Single changes to a minibinder against ribosome maturation factor RimM

The target is the bacterial ribosome maturation factor RimM.

Target sequence: MKIADCFYLGYSSKIIGNRGELAFKLDVDSPSSYEGLDAVFIRIHKNDDTLVPFFLSQSKLQQKGILRVTVEGITSQEEAKELVGKELYLPAAALPKLKGDQFYYHEVKGWEVHDERFGKVGTIETVLDYPSQDIFQITVGDKEVLIPILEDTILKVDRENKAIHVQTTEGLIELYLEG

Starting binder sequence: SEEQAQRNRKLFGAAFWRRRQRGEINPAMEPFYREALRDNLRRPSGPELRDYLARNVPGMTPLLDELEQ

The two are predicted to dock like this:
Amino acid sequence: MKIADCFYLGYSSKIIGNRGELAFKLDVDSPSSYEGLDAVFIRIHKNDDTLVPFFLSQSKLQQKGILRVTVEGITSQEEAKELVGKELYLPAAALPKLKGDQFYYHEVKGWEVHDERFGKVGTIETVLDYPSQDIFQITVGDKEVLIPILEDTILKVDRENKAIHVQTTEGLIELYLEG
Amino acid sequence: SEEQAQRNRKLFGAAFWRRRQRGEINPAMEPFYREALRDNLRRPSGPELRDYLARNVPGMTPLLDELEQ
Repeated sequence: MKIADCFYLGYSSKIIGNRGELAFKLDVDSPSSYEGLDAVFIRIHKNDDTLVPFFLSQSKLQQKGILRVTVEGITSQEEAKELVGKELYLPAAALPKLKGDQFYYHEVKGWEVHDERFGKVGTIETVLDYPSQDIFQITVGDKEVLIPILEDTILKVDRENKAIHVQTTEGLIELYLEG
Repeated sequence: SEEQAQRNRKLFGAAFWRRRQRGEINPAMEPFYREALRDNLRRPSGPELRDYLARNVPGMTPLLDELEQ
């Protein structure tokens, strides 16, 4: 299993207790969706793209973003110490399926954006996460277009064609492309 | 270390088989676990891993043969 086929889940932050339980600090949109996780892929060597799978005999959401886990076959602090500080991954197909116009921010990286008025805009570089609003960061050649994600911005999430259809304030896109 | 990585590969292989025998593998995830086990068997350490699993995990040999095709 290669990192390219997975999404980053978080990292193993510390040992809990004296029986080799671990705290996984999750870095995902909805940590509660991963309570009861029964396996995880771990990057053991930072120079190796190949991930090592581990089964979890228990996994409970202990507090916001922290998953308390027991790794099958690891029962001591000494054994668990080898996993502290390691990156955690899951296959992209392991994400909960979303319906309609719902999407994960990492899902849409590389997708095309089409505006109702402007037409084809460009390719999503990432979704910027600001406290007051999230923003599509779109690459168009050597230029950048920033589209705020508001209540009525998203018209359609086209997973088949990997495209998002939006409506924006008139002139917004042109401002970025002509400046 | 590679020694740690090989120990973890052994743990995974055995755990995968035990869970499979109990019907405790999520069917949507099983292809990814099988791919990971196949990748482990194809590493330079794969022959030792195969030998370990065949000796210590009863009944696993047919699966190991299938994955090594």

All structures and effects on binding described here are computed, not measured, and may be mistaken.

The first mutant, Y33->F in the binder's second helix, ranks far higher than the starting design. Y33 lies against target A39, F41 and F55 and hydrogen-bonds to target D38. Phenylalanine keeps the nonpolar contacts and gives up the hydrogen bond, while binder R7 and R43 lose their salt bridges to target E82 and D48. The hydroxyl may cost more to bury in this greasy patch than its bond repays. This mutant becomes the working design.

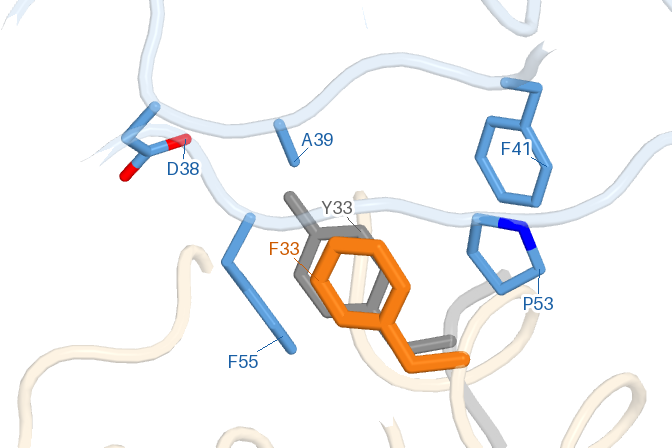
Y33->F among target D38, A39, F41, P53 and F55, with the old side chain in gray, the new in orange and target residues in blue. The close-ups each come from a single predicted structure, whose polar contacts are dashed; the text goes by what most predictions agree on, which may be fewer bonds.

I25->V, in the loop before the binder's second helix, is predicted to be neutral. Isoleucine rests on target F55, whereas the shorter valine only grazes target Y104. That contact with F55 seems dispensable, but with nothing gained, I25 stays.

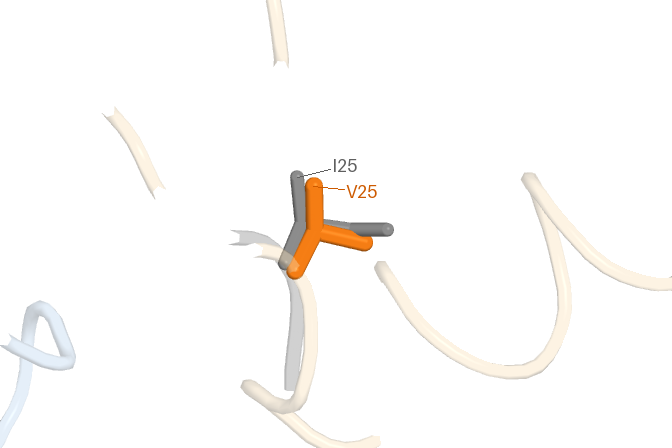
I25->V, with the old binder overlaid on the new pose and no target residue near enough to draw.

With N8->Y in its first helix, the binder is predicted to bind better. Asparagine touches target F54 and hydrogen-bonds to target E82. Tyrosine does both and also reaches target I44 and L83, so the gain plausibly comes from covering more hydrophobic surface while still offering a polar tip. Elsewhere, binder R43 regains its salt bridge and binder R19 loses a hydrogen bond to the backbone of target L56. Y8 joins F33 in the working design.

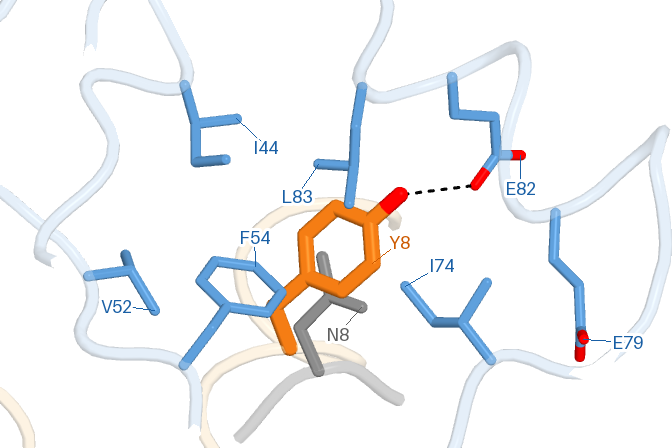
N8->Y beside target I44, F54, E82 and L83.

L63->F, in the binder's fourth helix, leaves the ranking about where it is. Neither side chain makes a lasting contact with the target, and although binder Q4 comes away from target E82, this has no evident cost. The change is not kept.

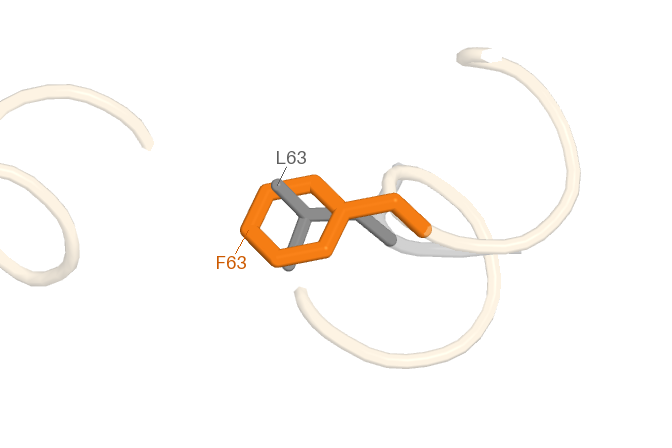
L63->F, with no target residue within drawing range.

F16->I, in the binder's first helix, is predicted to weaken binding. Both residues touch target F55, and binder N40 even gains a hydrogen bond to the backbone of target L51, so the contacts alone do not explain the drop. A flat ring may fit against F55 better than a branched aliphatic chain does.

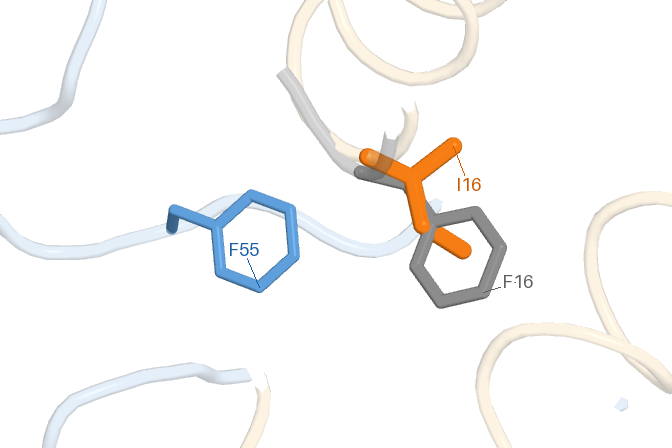
F16->I next to target F55.

At the same binder position, F16->R ranks far lower than the working design. Arginine still reaches target F55, but binder R18 loses its salt bridge to target E72. Placing a charge against a nonpolar surface probably adds to the cost of losing the ring. The working design retains F16.

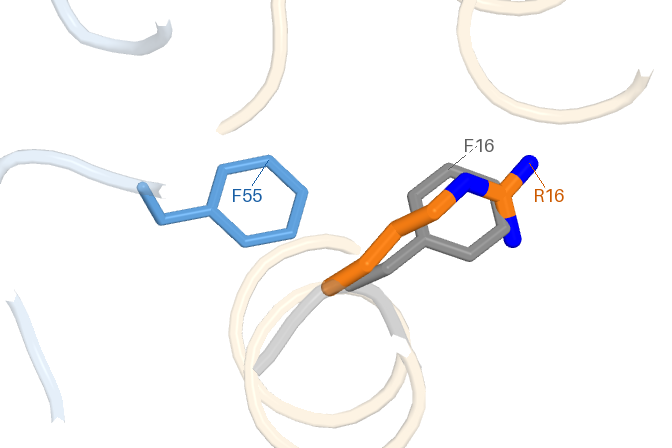
F16->R next to target F55, with the old binder overlaid on the new pose.

The change F12->M, one helical turn earlier in the binder, is predicted to be strongly deleterious. Phenylalanine spans target P53 and F55, while methionine touches P53 and F54 and leaves F55. Binder Y8 also loses target I44, and binder E2 comes near the like-charged target D48. Hydrophobicity alone is evidently not enough here, and the rigid ring may be needed to seat the helix. F12 remains.

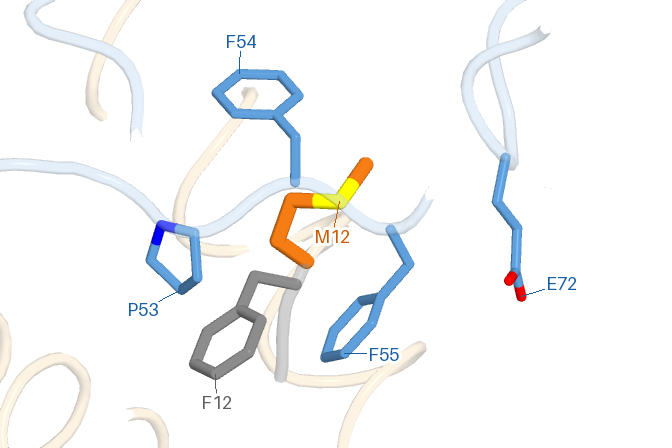
F12->M with target P53, F54, F55 and E72.

L11->Q, also in the binder's first helix, is predicted to be harmless. Leucine leans on target G73, and glutamine finds no stable partner. The contact appears to be peripheral, since a polar residue can replace it, but the working design keeps leucine.

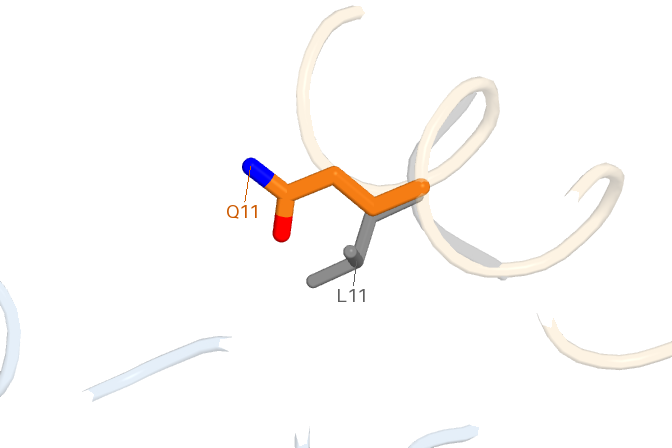
L11->Q, with the old binder overlaid on the new pose and no target residue close enough to show.

Reversing a charge near the binder's N terminus, E2->R ranks about level with the working design. Either residue only brushes target H45, which probably explains why the sign of the charge matters so little. The change is set aside.

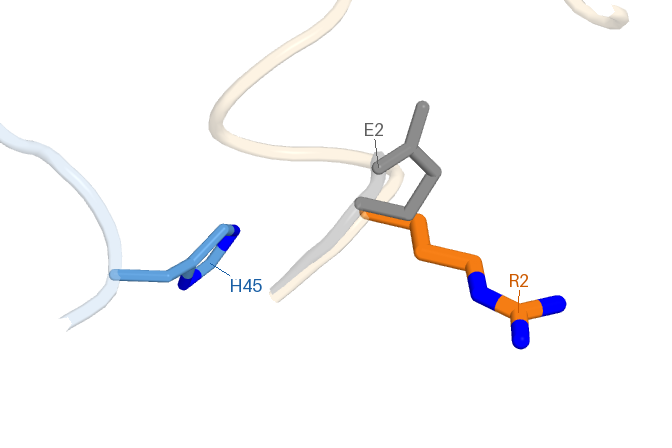
E2->R near target H45.

For I25->D, the binder is predicted to bind much worse. Aspartate makes no persistent contact in place of the one between isoleucine and target F55, and binder F33 slips off target P53. Since valine also gives up F55 and is tolerated, the likelier cause is a charged group where the loop needs a nonpolar one, perhaps to support the neighboring hydrophobic residues. I25 is retained.

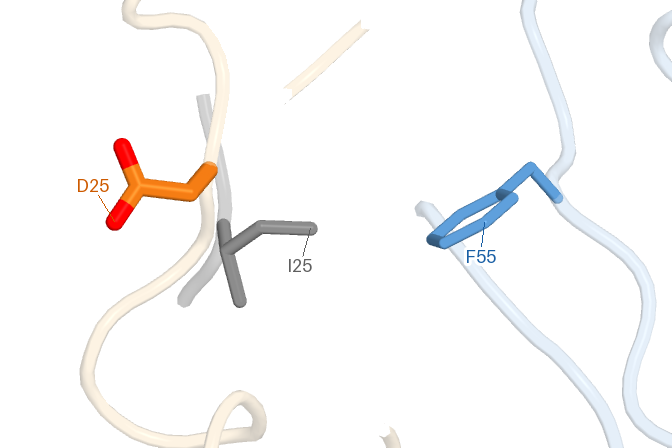
I25->D near target F55.

M29->E, in the binder's second helix, is predicted to be very harmful. Methionine sits against target P91, whereas glutamate loses that contact and lies close to target D38. Repulsion between the two carboxylates, together with the lost nonpolar contact, is a likely cause. New contacts from binder Y8 to target E79 and E82 do not compensate, and the change is dropped.

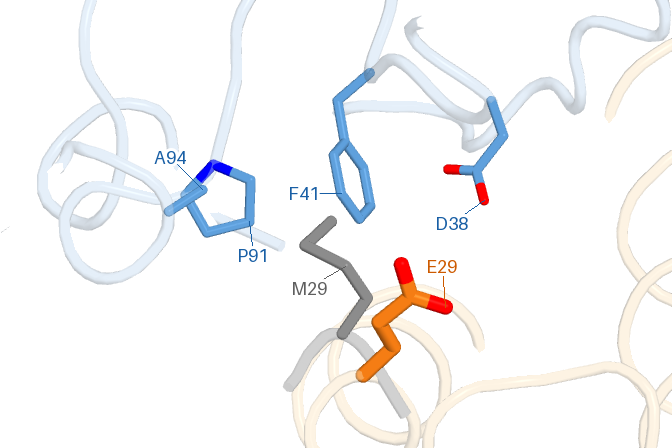
M29->E among target D38, F41, P91 and A94.

S45->G, in a binder loop, is predicted to strengthen binding. Neither residue has a regular contact with the target, and the differences appear in and beside the first helix. The backbone of binder S1 now hydrogen-bonds to target E82, binder E2 hydrogen-bonds to target H45, and binder Y8 reaches target I74, while binder Q4 and Y8 lose their hydrogen bonds to E82. Glycine may let the loop adopt a more favorable conformation, though the contacts do not establish this. The working design now carries Y8, F33 and G45.

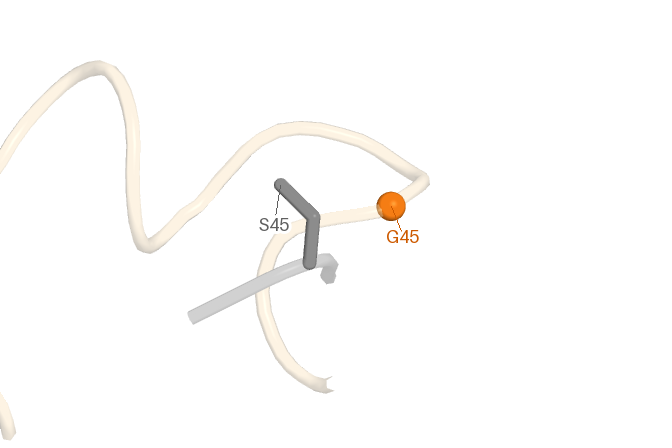
S45->G, with no target residue near enough to appear.

R43->Y, in the same binder loop, ranks lower. Arginine forms a salt bridge with target D48 and lies along target T50, whereas tyrosine offers only a hydrogen bond to D48. Binder R9 and A36 also lose contact with target V52 and F41, respectively. A neutral donor seems a poor substitute for a positive charge beside this aspartate, and the change is not adopted.

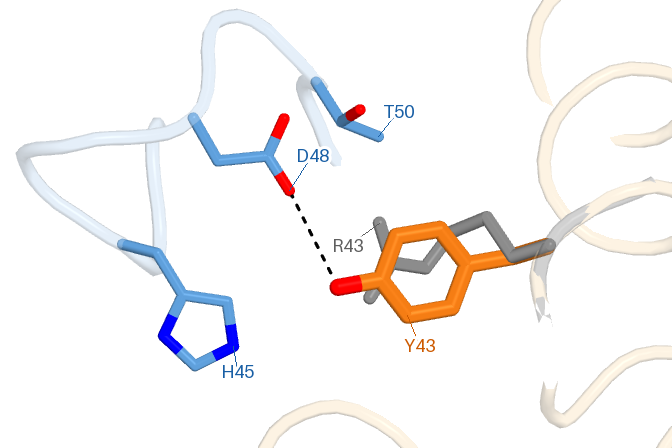
R43->Y with target H45, D48 and T50, the old binder overlaid on the new pose.

The binder change M29->W makes no appreciable difference to predicted binding. In the current working design, methionine touches target F41, P91 and A94, and tryptophan keeps these while adding target A39 and L90. The site appears to accept a large nonpolar residue, unlike glutamate, without rewarding the extra bulk. M29 stays.

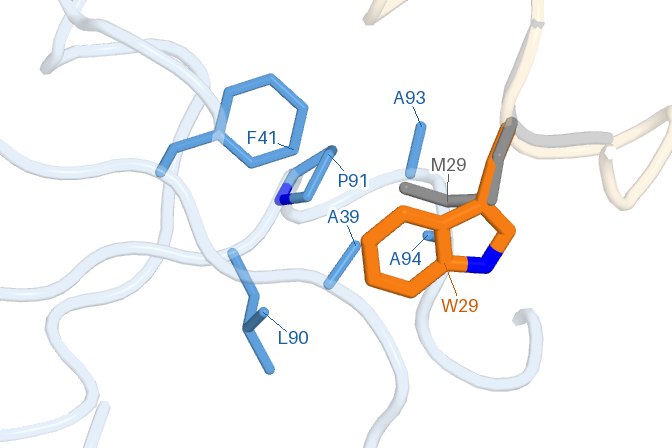
M29->W against target A39, F41, L90, P91 and A94.

R43->H in the binder is predicted to be deleterious. The short, mostly uncharged histidine scarcely reaches target D48 and loses target T50. Binder Y8 also lets go of target I74 and E79, although binder R7 regains its salt bridge to target E82. As with tyrosine, the result suggests that this position benefits from the reach and charge of arginine, which is kept.

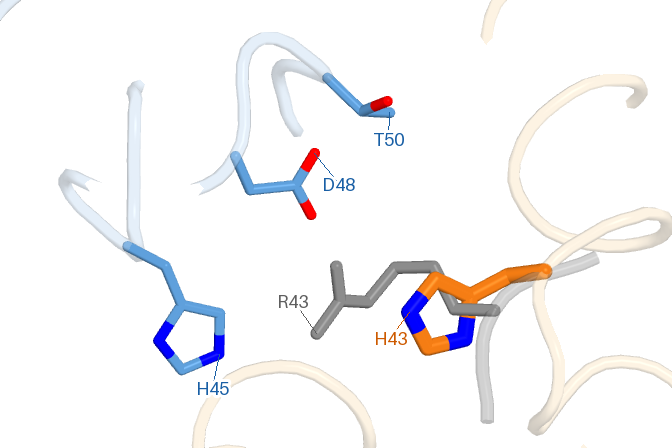
R43->H near target H45, D48 and T50.

A5->Y, early in the binder's first helix, is predicted to be neither helpful nor harmful. Alanine touches target H45, and tyrosine extends this to target I44 and V52. The contacts do not reveal why the broader coverage brings no gain, and alanine remains.

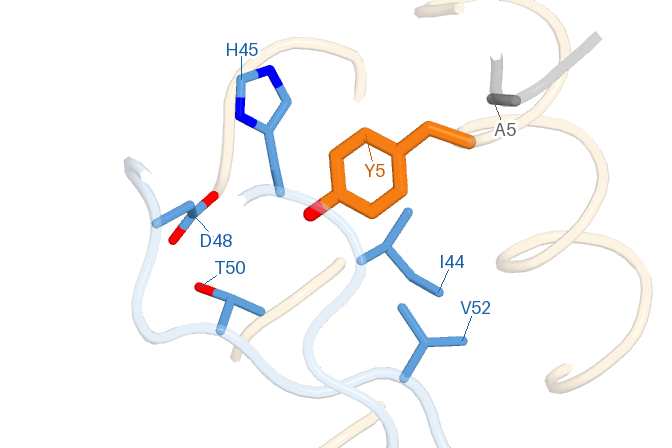
A5->Y beside target I44, H45 and V52.

With E35->R in its second helix, the binder ranks about the same. Both residues touch target M1, and arginine adds a salt bridge to target D5, while binder F32 loses contact with target F41. The new ion pair may be too exposed to water to add much, or the lost contact may offset it. The change is not carried forward.

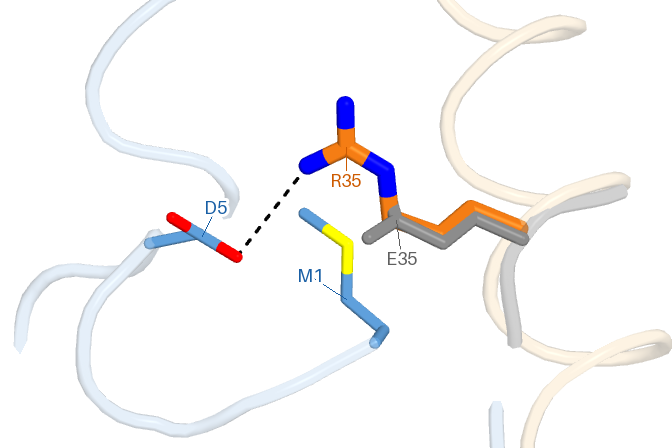
E35->R with target M1 and D5.

The best design overall combines N8->Y, Y33->F and S45->G. It ranks far higher than the starting design, and its interface is predicted with confidence.

Final binder sequence: SEEQAQRYRKLFGAAFWRRRQRGEINPAMEPFFREALRDNLRRPGGPELRDYLARNVPGMTPLLDELEQ

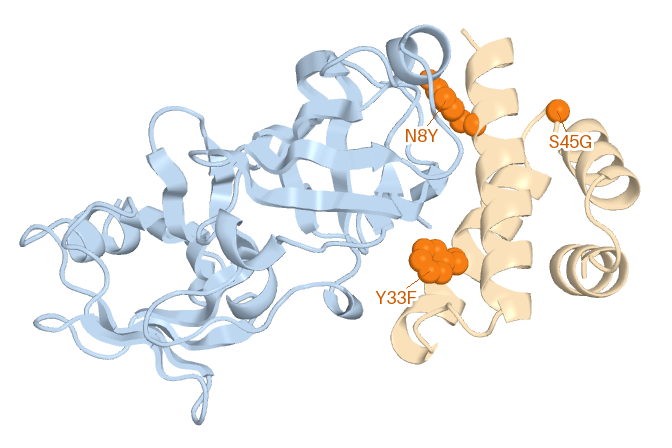
The final complex, with the target in pale blue, the binder in pale orange and the side chains that differ from the start as orange spheres.

The predictions favor a binder that covers the hydrophobic strand surface of RimM around F41, P53, F54 and F55 with aromatic side chains. Phenylalanine is preferred at binder positions 12, 16 and 33, all of which meet target F55, and at 33 it does much better than tyrosine despite forgoing a hydrogen bond. Binder position 8 favors tyrosine, which in the final model lies against target F54, I74 and L83 and hydrogen-bonds to the backbone of target E79. Binder position 29 takes a large nonpolar residue, methionine or tryptophan, toward target P91 and A94, and position 25 takes isoleucine or valine. At the edge of the interface, arginine is favored at binder position 43, opposite target D48, and glycine at 45 appears to help indirectly.

The predictions disfavor charged residues in and around the hydrophobic center, namely arginine at binder position 16, aspartate at 25 and glutamate at 29, where target D38 is close. They also disfavor replacing the rings at 12 and 16 with aliphatic chains, or the arginine at 43 with tyrosine or histidine. Binder positions 2, 5, 11, 35 and 63 tolerate the changes tried, and added contacts or an added salt bridge at the rim are not in themselves predicted to improve binding.